# Mutating a nanobody against a ribbon-helix-helix domain-containing protein

The target was a ribbon-helix-helix domain-containing protein from Pseudomonadota, and its sequence here may represent a single domain. The site was a mostly helical surface, with hydrophobic side chains bordered by polar ones.

Target sequence: MNSKKTTGDLNQINNRKRSVVISGHRTSVSLEQVFWDQLIVLAKEKDLSINQLITKIDKNRVGGLSSAIRVFIVLELLKEK

Starting nanobody: EVQLVESGGGLVQPGGSLRLSCAASGFTGDDFYDSWVRQAPGKGLEWVATISGGGDYIDYVDSVKGRFTISRDNAKKSLYLQMNSLRAEDTAVYYCAKAPSSYSGVLRVYRGQGTLVTVSS

This is the structural model for those sequences.
Amino acid sequence: MNSKKTTGDLNQINNRKRSVVISGHRTSVSLEQVFWDQLIVLAKEKDLSINQLITKIDKNRVGGLSSAIRVFIVLELLKEK
Amino acid sequence: EVQLVESGGGLVQPGGSLRLSCAASGFTGDDFYDSWVRQAPGKGLEWVATISGGGDYIDYVDSVKGRFTISRDNAKKSLYLQMNSLRAEDTAVYYCAKAPSSYSGVLRVYRGQGTLVTVSS
Repeated sequence: MNSKKTTGDLNQINNRKRSVVISGHRTSVSLEQVFWDQLIVLAKEKDLSINQLITKIDKNRVGGLSSAIRVFIVLELLKEK
Repeated sequence: EVQLVESGGGLVQPGGSLRLSCAASGFTGDDFYDSWVRQAPGKGLEWVATISGGGDYIDYVDSVKGRFTISRDNAKKSLYLQMNSLRAEDTAVYYCAKAPSSYSGVLRVYRGQGTLVTVSS
């Protein structure tokens, strides 16, 4: 029987929209799960909530918020090794 | 074993151009965000540009917009940075970086050895 590949099978690896609160305003970010998971790890290491960390990233934002978060994660991981 | 090797750096006068290349080996597939980052003498790392695996997402730090162009060739496993209208403040060691964009459980970012760009009269 022909198997159909659906977009549902890719939800874990695809870009996902998530709601966050920045300076009292709700907004959304679209991040791949791998980046979101790493953002959680970095927030814990810095003793911050996810919203607090994203707020700090937003203060120095370059481009869109999702882009700035990916840049932040890449730069932080490059420093750690 | 994965490897990233940057090349194309050198000494150039202000207003000049350089094209940087990054050759990747040992990586599987194209699901990576590829970036150029740079480090000026005595400074921290600064992000320069990023391109997605499909090329459908490209972004730059404001200070290089309109002057630098990032591109990638997945068949050749290569990343490029065309740098035009170079300024003294662009002087830095330039590194290419790869970060997986698909779920893998552990995010690892890879970086090469860097290539030096010096912009001076």

All structures and binding outcomes here were computed predictions, and none was measured experimentally.

In the starting model, binder Y33 in CDR1 hydrogen-bonded to target E32 and lay against F35 and R70. Binder Y57 and D59 in CDR2 hydrogen-bonded to target S67, while CDR3 and framework side chains covered target V34, F35, V71, V74, L75, L77 and L78. Each round mutated the baseline, meaning the best nanobody so far, and was compared with it. All mutations were in the binder.

## Round 1: Y33N, Y103F and L107I

Y33N in CDR1, with Y103F and L107I in CDR3, made predicted affinity fall sharply. Originally, Y33 had engaged target E32, F35 and R70, Y103 had touched target Q33, and L107 had rested on target V34, F35, Q38 and L77. The variant could not be placed reliably, and the three effects could not be separated. The starting design remained the baseline.

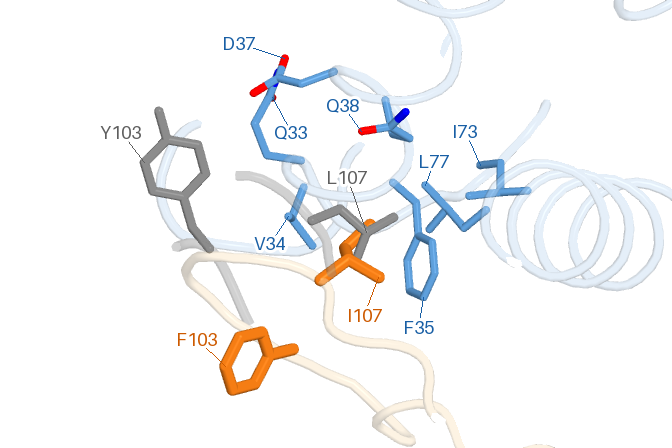
L107I and Y103F near target Q33, V34, F35 and L77, with old side chains in gray, new ones in orange and target residues in blue. Throughout, dashed lines are the polar contacts of just the one model drawn; some don't hold up in repeat predictions, and the text doesn't count them.

## Round 2: F32L

With F32L in CDR1, predicted affinity rose. The phenylalanine had made no consistent contact, whereas leucine settled against target I13 and F35. The nanobody shifted, giving binder Y33 a hydrogen bond to target R70 and taking binder Y103 off target Q33. The smaller, more flexible side chain probably fitted this hydrophobic patch better than a rigid ring. F32L was carried forward.

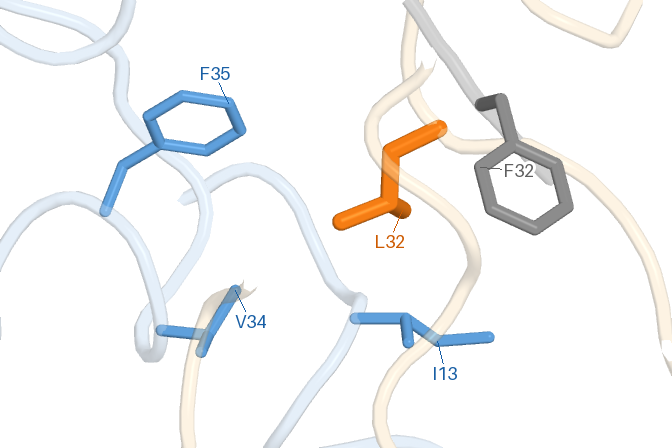
F32L beside target I13, V34 and F35.

## Round 3: Y33T, Y103L and V106Y

The modelled interface deteriorated with Y33T in CDR1 and Y103L and V106Y in CDR3. Threonine kept contact with target F35 but lost E32 and R70, including both hydrogen bonds. Binder position 103 lost its contact with target D9, and position 106 still only grazed target V34. New packing elsewhere did not compensate. The missing hydrogen bonds were a plausible cause, and the set was dropped.

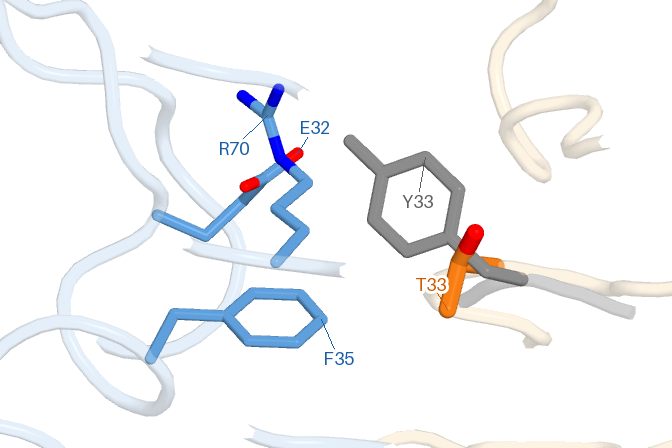
Y33T with target E32, F35 and R70.

## Round 4: G105I and L107W

The CDR3 pair G105I and L107W was predicted to be very harmful and was discarded. G105 had only brushed target Q12 and V34, while L107 had been seated among target V34, F35, Q38 and L77. No dependable complex emerged. Tryptophan may have been too large for the leucine's place, although isoleucine could also have strained the loop.

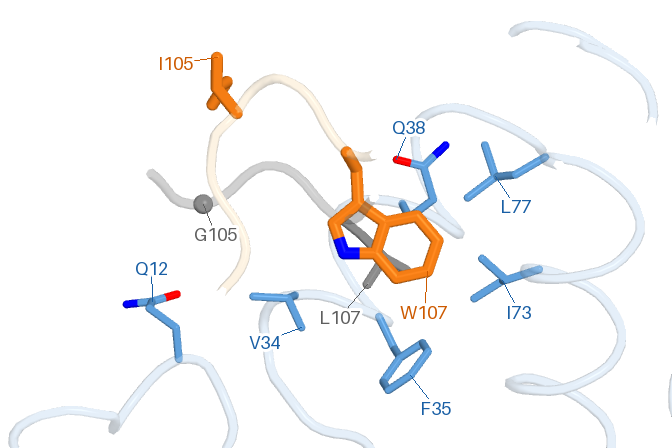
L107W and G105I with target Q12, V34, F35, Q38 and L77.

## Round 5: G105V and V109S

Predicted affinity fell steeply when CDR3 carried G105V and V109S. G105 had been peripheral, but V109 had covered target V74, L77 and L78. A small, polar serine would shield that hydrophobic surface poorly. Its effect could not be distinguished from that of G105V, however, and the variant's placement was uncertain. The baseline stood.

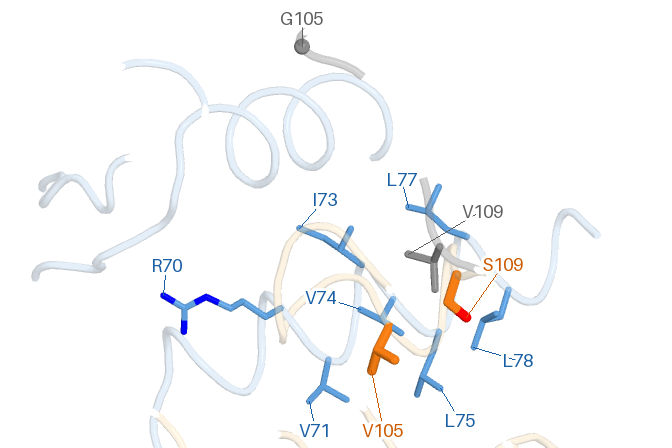
V109S and G105V, overlaid on the baseline pose, with target V74, L75, L77 and L78.

## Round 6: D30I

D30I in CDR1 left predicted affinity essentially unchanged. Aspartate had lacked a stable partner, and isoleucine reached target I13. This extra hydrophobic contact brought no evident benefit, perhaps because binder L32 already covered part of the same residue. The mutation was not retained.

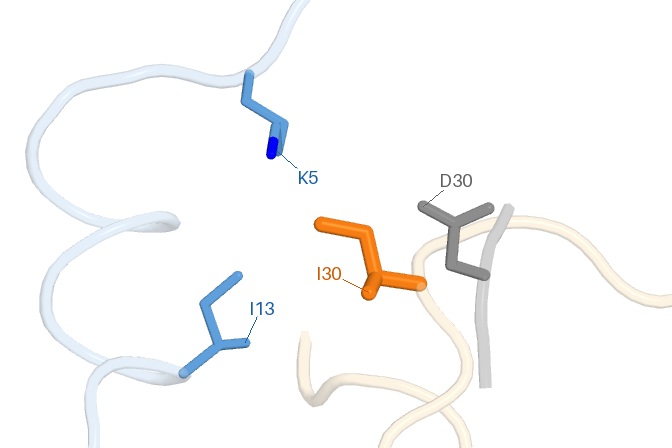
D30I near target K5 and I13.

## Round 7: A97M, S102W and L107S

With A97M, S102W and L107S in CDR3, the modelled interface deteriorated severely. A97 had just reached target L78, and S102 had skimmed target Q12, I13 and V34. The mutations added bulk at both positions while removing the leucine that bridged target F35 and L77. Crowding or lost hydrophobic packing could have been responsible, but there was no trustworthy pose to inspect. None was kept.

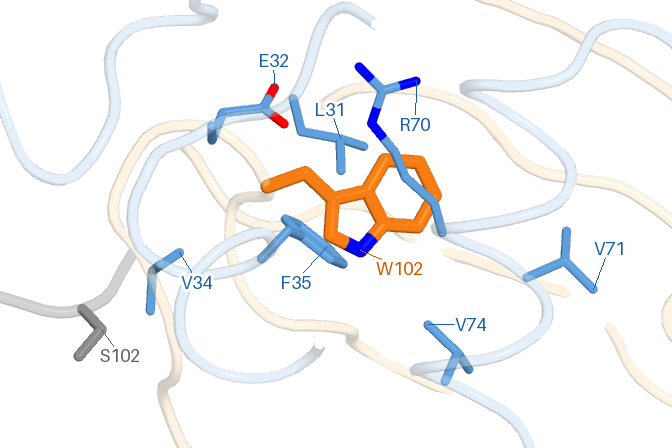
S102W, superimposed on the baseline pose, with target E32, V34, F35 and R70.

## Round 8: Y33N

On its own, Y33N caused a large fall in predicted affinity. Asparagine still touched target F35, but the packing and hydrogen bonds with target E32 and R70 disappeared, and the nanobody moved. Tyrosine apparently supplied both a broad ring and a polar tip at a distance that asparagine could not span. This loss might by itself have accounted for round 1. The baseline kept Y33.

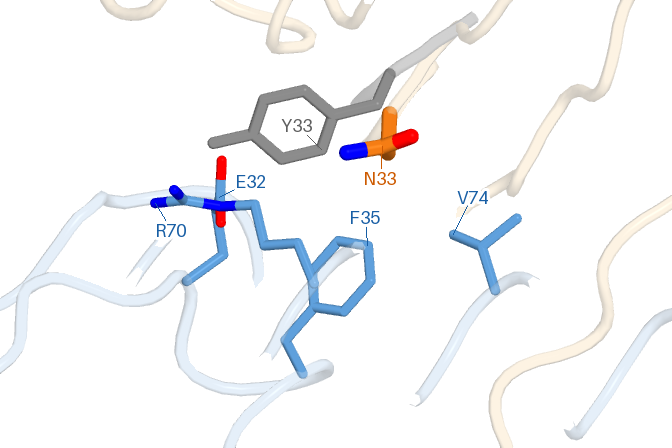
Y33N with target E32, F35, R70 and V74.

## Round 9: Y33N and D59Q

Pairing Y33N with D59Q in CDR2 was predicted to be harmful. N33 again retained only target F35, and position 59 exchanged its hydrogen bond to target S67 for one to the backbone of target V62. Binder L32 left target I13, and binder Y57 lost its bond to target S67. The decline was milder than with Y33N alone, suggesting partial compensation by glutamine, but neither mutation was adopted.

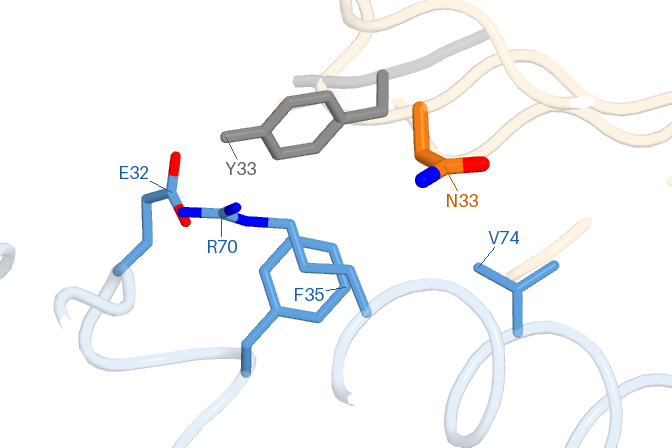
Y33N in the double mutant, beside target E32, F35, R70 and V74.

## Round 10: Y57I and D59E

The CDR2 mutations Y57I and D59E were predicted to be harmless, with no clear gain. Both hydrogen bonds to target S67 vanished: E59 leaned on that serine instead, and I57 only skirted it and target R70. Binder W47 gained packing against target V62 and L75, while two other framework contacts were lost. The S67 bonds therefore seemed replaceable. The baseline was unchanged.

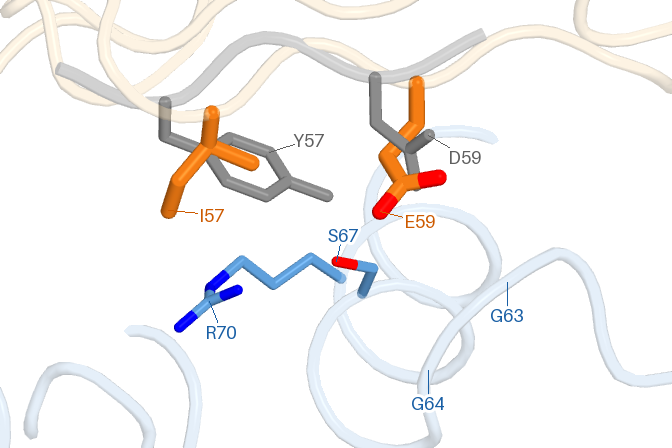
D59E and Y57I near target G63, G64, S67 and R70.

## Round 11: S102R and G105V

S102R and G105V in CDR3 brought a steep fall in predicted affinity and were set aside. Both original residues had lain lightly against target Q12 and V34, so lost contacts hardly explained the result, and the variant had no well-defined placement. A long arginine or a beta-branched valine may have disturbed the loop's fit.

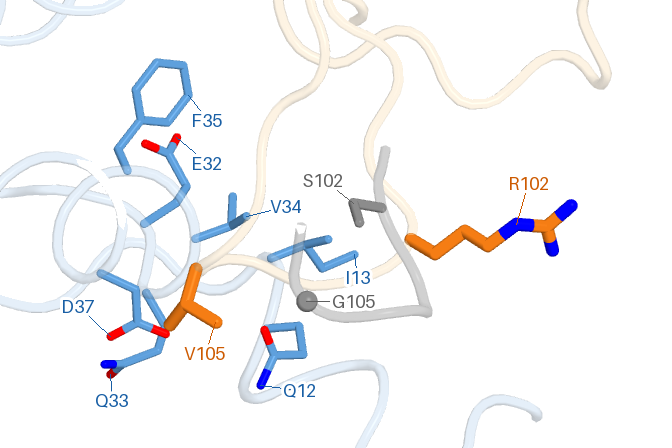
G105V and S102R, laid over the baseline pose, with target Q12, I13, E32 and V34.

## Round 12: Y103S

Predicted affinity held steady with Y103S in CDR3. Tyrosine had rested on target D9, in a loop, whereas serine made no lasting contact. That interaction apparently contributed little, which also made position 103 a less likely source of the losses in rounds 1 and 3. Y103S was not carried forward.

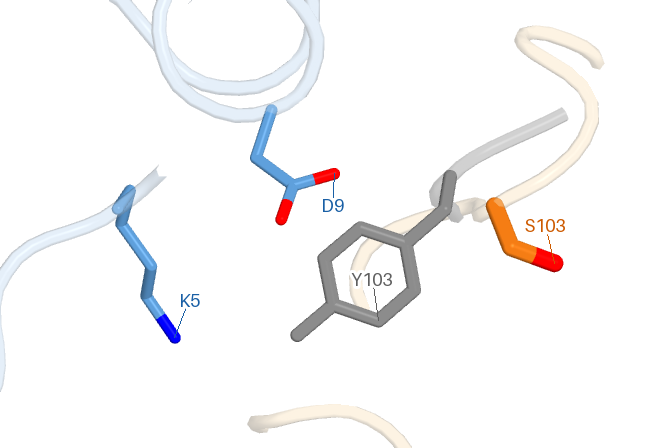
Y103S beside target K5 and D9.

## Round 13: L107Y

The modelled interface deteriorated greatly with L107Y alone. Leucine had fitted among target V34, F35, Q38 and L77, but the tyrosine variant could not be positioned with confidence. This space seemed to suit a compact aliphatic group better than a long ring with a hydroxyl. Earlier variants containing isoleucine, tryptophan or serine here were consistent with a preference for leucine, which stayed in the baseline.

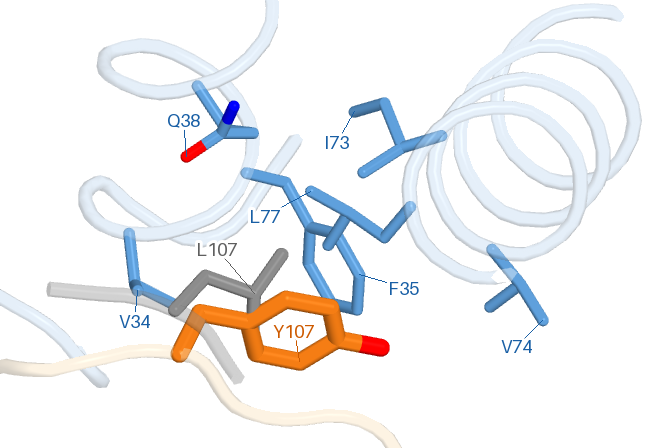
L107Y among target V34, F35, Q38, V74 and L77.

## Round 14: Y33W

Y33W was predicted to be harmful and was not kept. Tryptophan preserved packing against target F35 and R70, but lost target E32 and both hydrogen bonds. Binder L32, D59 and D62 also lost contacts. The penalty was smaller than for asparagine alone, suggesting that an aromatic surface performed part of tyrosine's job and that the hydroxyl also mattered.

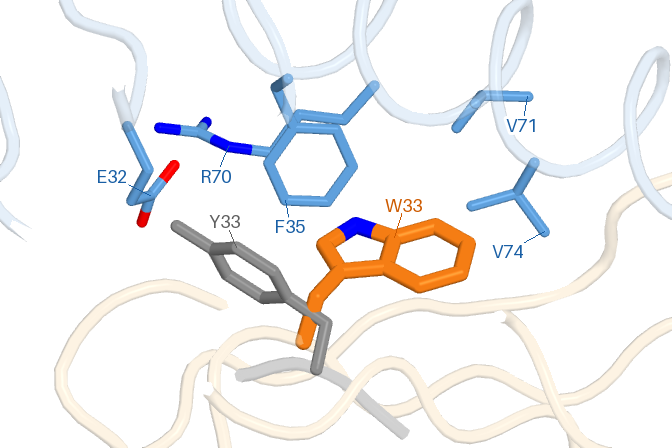
Y33W with target E32, F35, R70 and V71.

## Round 15: S102Q and V109E

After S102Q and V109E in CDR3, predicted affinity fell far below that of the baseline, which was retained. S102 had made only glancing contacts, whereas V109 had sat on target V74, L77 and L78. Burying a carboxylate there would be costly. That explanation remained an inference, since two residues changed and no reliable complex was obtained.

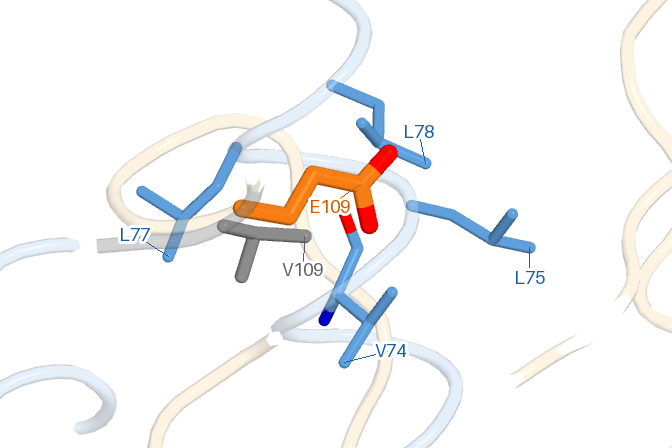
V109E, overlaid on the baseline pose, with target V74, L75, L77 and L78.

## Round 16: P100V and S101V

The modelled interface improved with P100V and S101V in CDR3. S101 had only grazed target I13, while valine packed against both I13 and V34 of the target. Position 100 made no consistent contact before or after, and binder D59 lost its hydrogen bond to target S67. The added hydrophobic coverage was a plausible benefit, although removing proline might also have relaxed the loop. Both mutations entered the baseline.

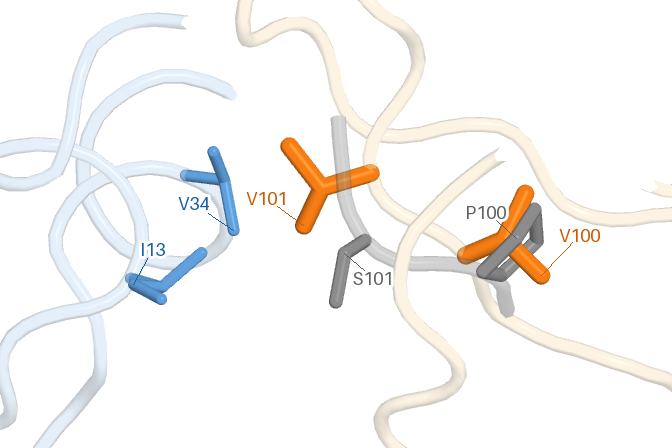
S101V and P100V near target I13 and V34.

## Round 17: A99I

A99I in CDR3 left predicted affinity about level. Alanine had brushed target F35, and the larger isoleucine lay against target V74. Binder D59 also regained its hydrogen bond to target S67. The position evidently had room for more bulk, but the contacts did not explain the lack of a gain. The baseline kept alanine.

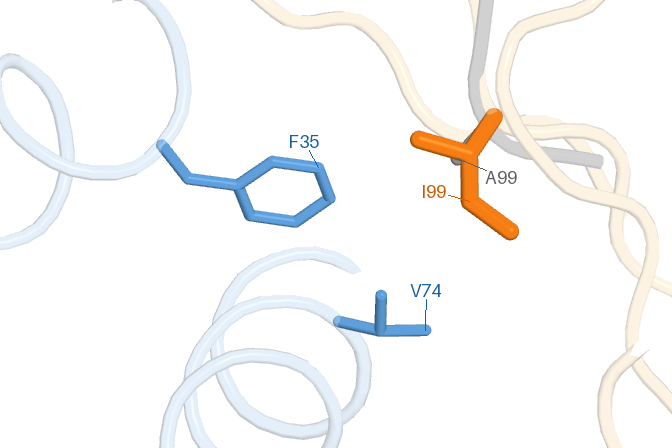
A99I with target F35 and V74.

## Round 18: D30F, Y57N and A97F

D30F, Y57N and A97F, one in each CDR, were together predicted to be strongly harmful. F30 made fuller contact with target I13, and F97 spread over target V74, L75 and L78, where alanine had scarcely reached. However, position 57 lost its bond to target S67, the nanobody shifted, and binder L107 lost target Q38. The new rings may have gained contacts at the expense of the overall fit. All three were discarded.

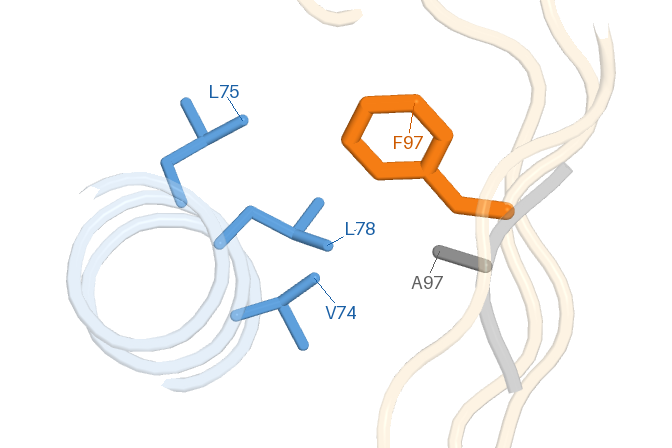
A97F beside target V74, L75 and L78.

## Round 19: D34S, G105Q and V106R

Predicted affinity rose with D34S in CDR1 and G105Q and V106R in CDR3. Binder position 34 remained without a stable partner. Q105 added faint contacts with target G8 and D9 to glycine's with Q12 and V34, R106 newly brushed target V34 and Q38, and binder V101 lost target I13. These changes did not explain the gain, though they showed that glycine was not required at position 105. All three were kept.

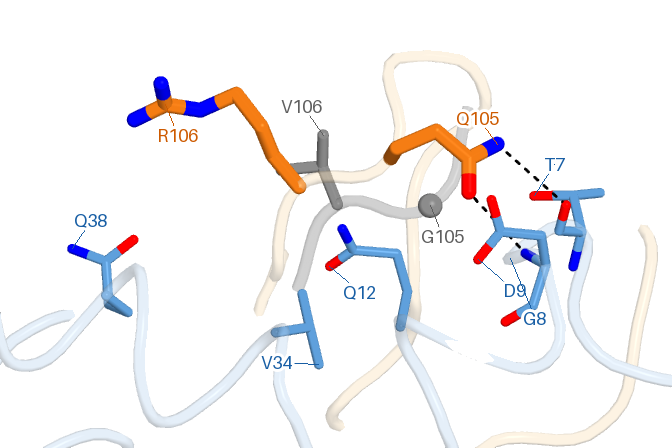
G105Q and V106R near target G8, D9, Q12, V34 and Q38.

## The final design: F32L, D34S, P100V, S101V, G105Q and V106R

The best design combined the mutations of rounds 2, 16 and 19, and its predicted affinity was far above that of the start.

Final nanobody: EVQLVESGGGLVQPGGSLRLSCAASGFTGDDLYSSWVRQAPGKGLEWVATISGGGDYIDYVDSVKGRFTISRDNAKKSLYLQMNSLRAEDTAVYYCAKAVVSYSQRLRVYRGQGTLVTVSS

Its interface was modelled with confidence. Binder Y33 retained its hydrogen bond to target E32 and its packing against target F35 and R70, while the hydrogen bonds to target S67 were no longer among the main contacts.

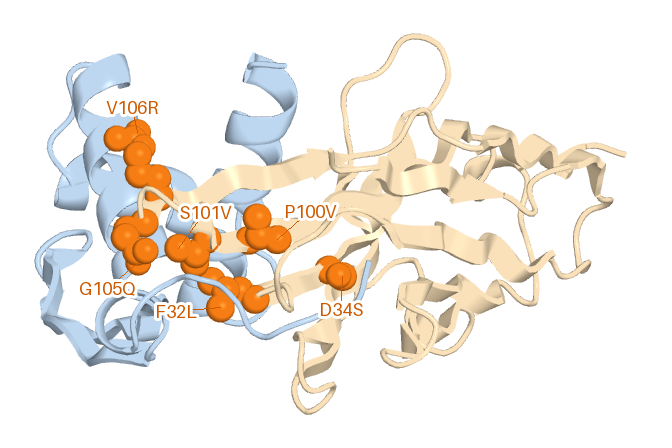
The whole final complex, with the target in pale blue, the binder in pale orange and side chains that differ from the start as orange spheres.

## What the target wants from a binder

The predictions favored tyrosine at binder position 33, spanning target E32, F35 and R70, together with compact aliphatic side chains. These were leucine at 32 against target I13 and F35, valine at 101 against target V34, leucine at 107 among target V34, F35, Q38 and L77, and valine at 109 on target V74, L77 and L78. The evidence for both valines came from combined mutations. Binder framework residues V37, L45, W47, D62 and R111 completed the surface over target V62, V71, L75 and L78, but were never varied.

The predictions disfavored replacing binder Y33, even with tryptophan, and placing an aromatic ring at 107. Polar or charged residues at 109, larger ones at 97 or 102, and beta-branched ones at 105 appeared only in poorly performing combinations, so they warrant caution without being individually established as harmful. Extra hydrophobic contacts at 30 or 99 brought no predicted gain. Overall, the models favored side chains that fitted the hydrophobic surface while leaving binder Y33 and L107 in place.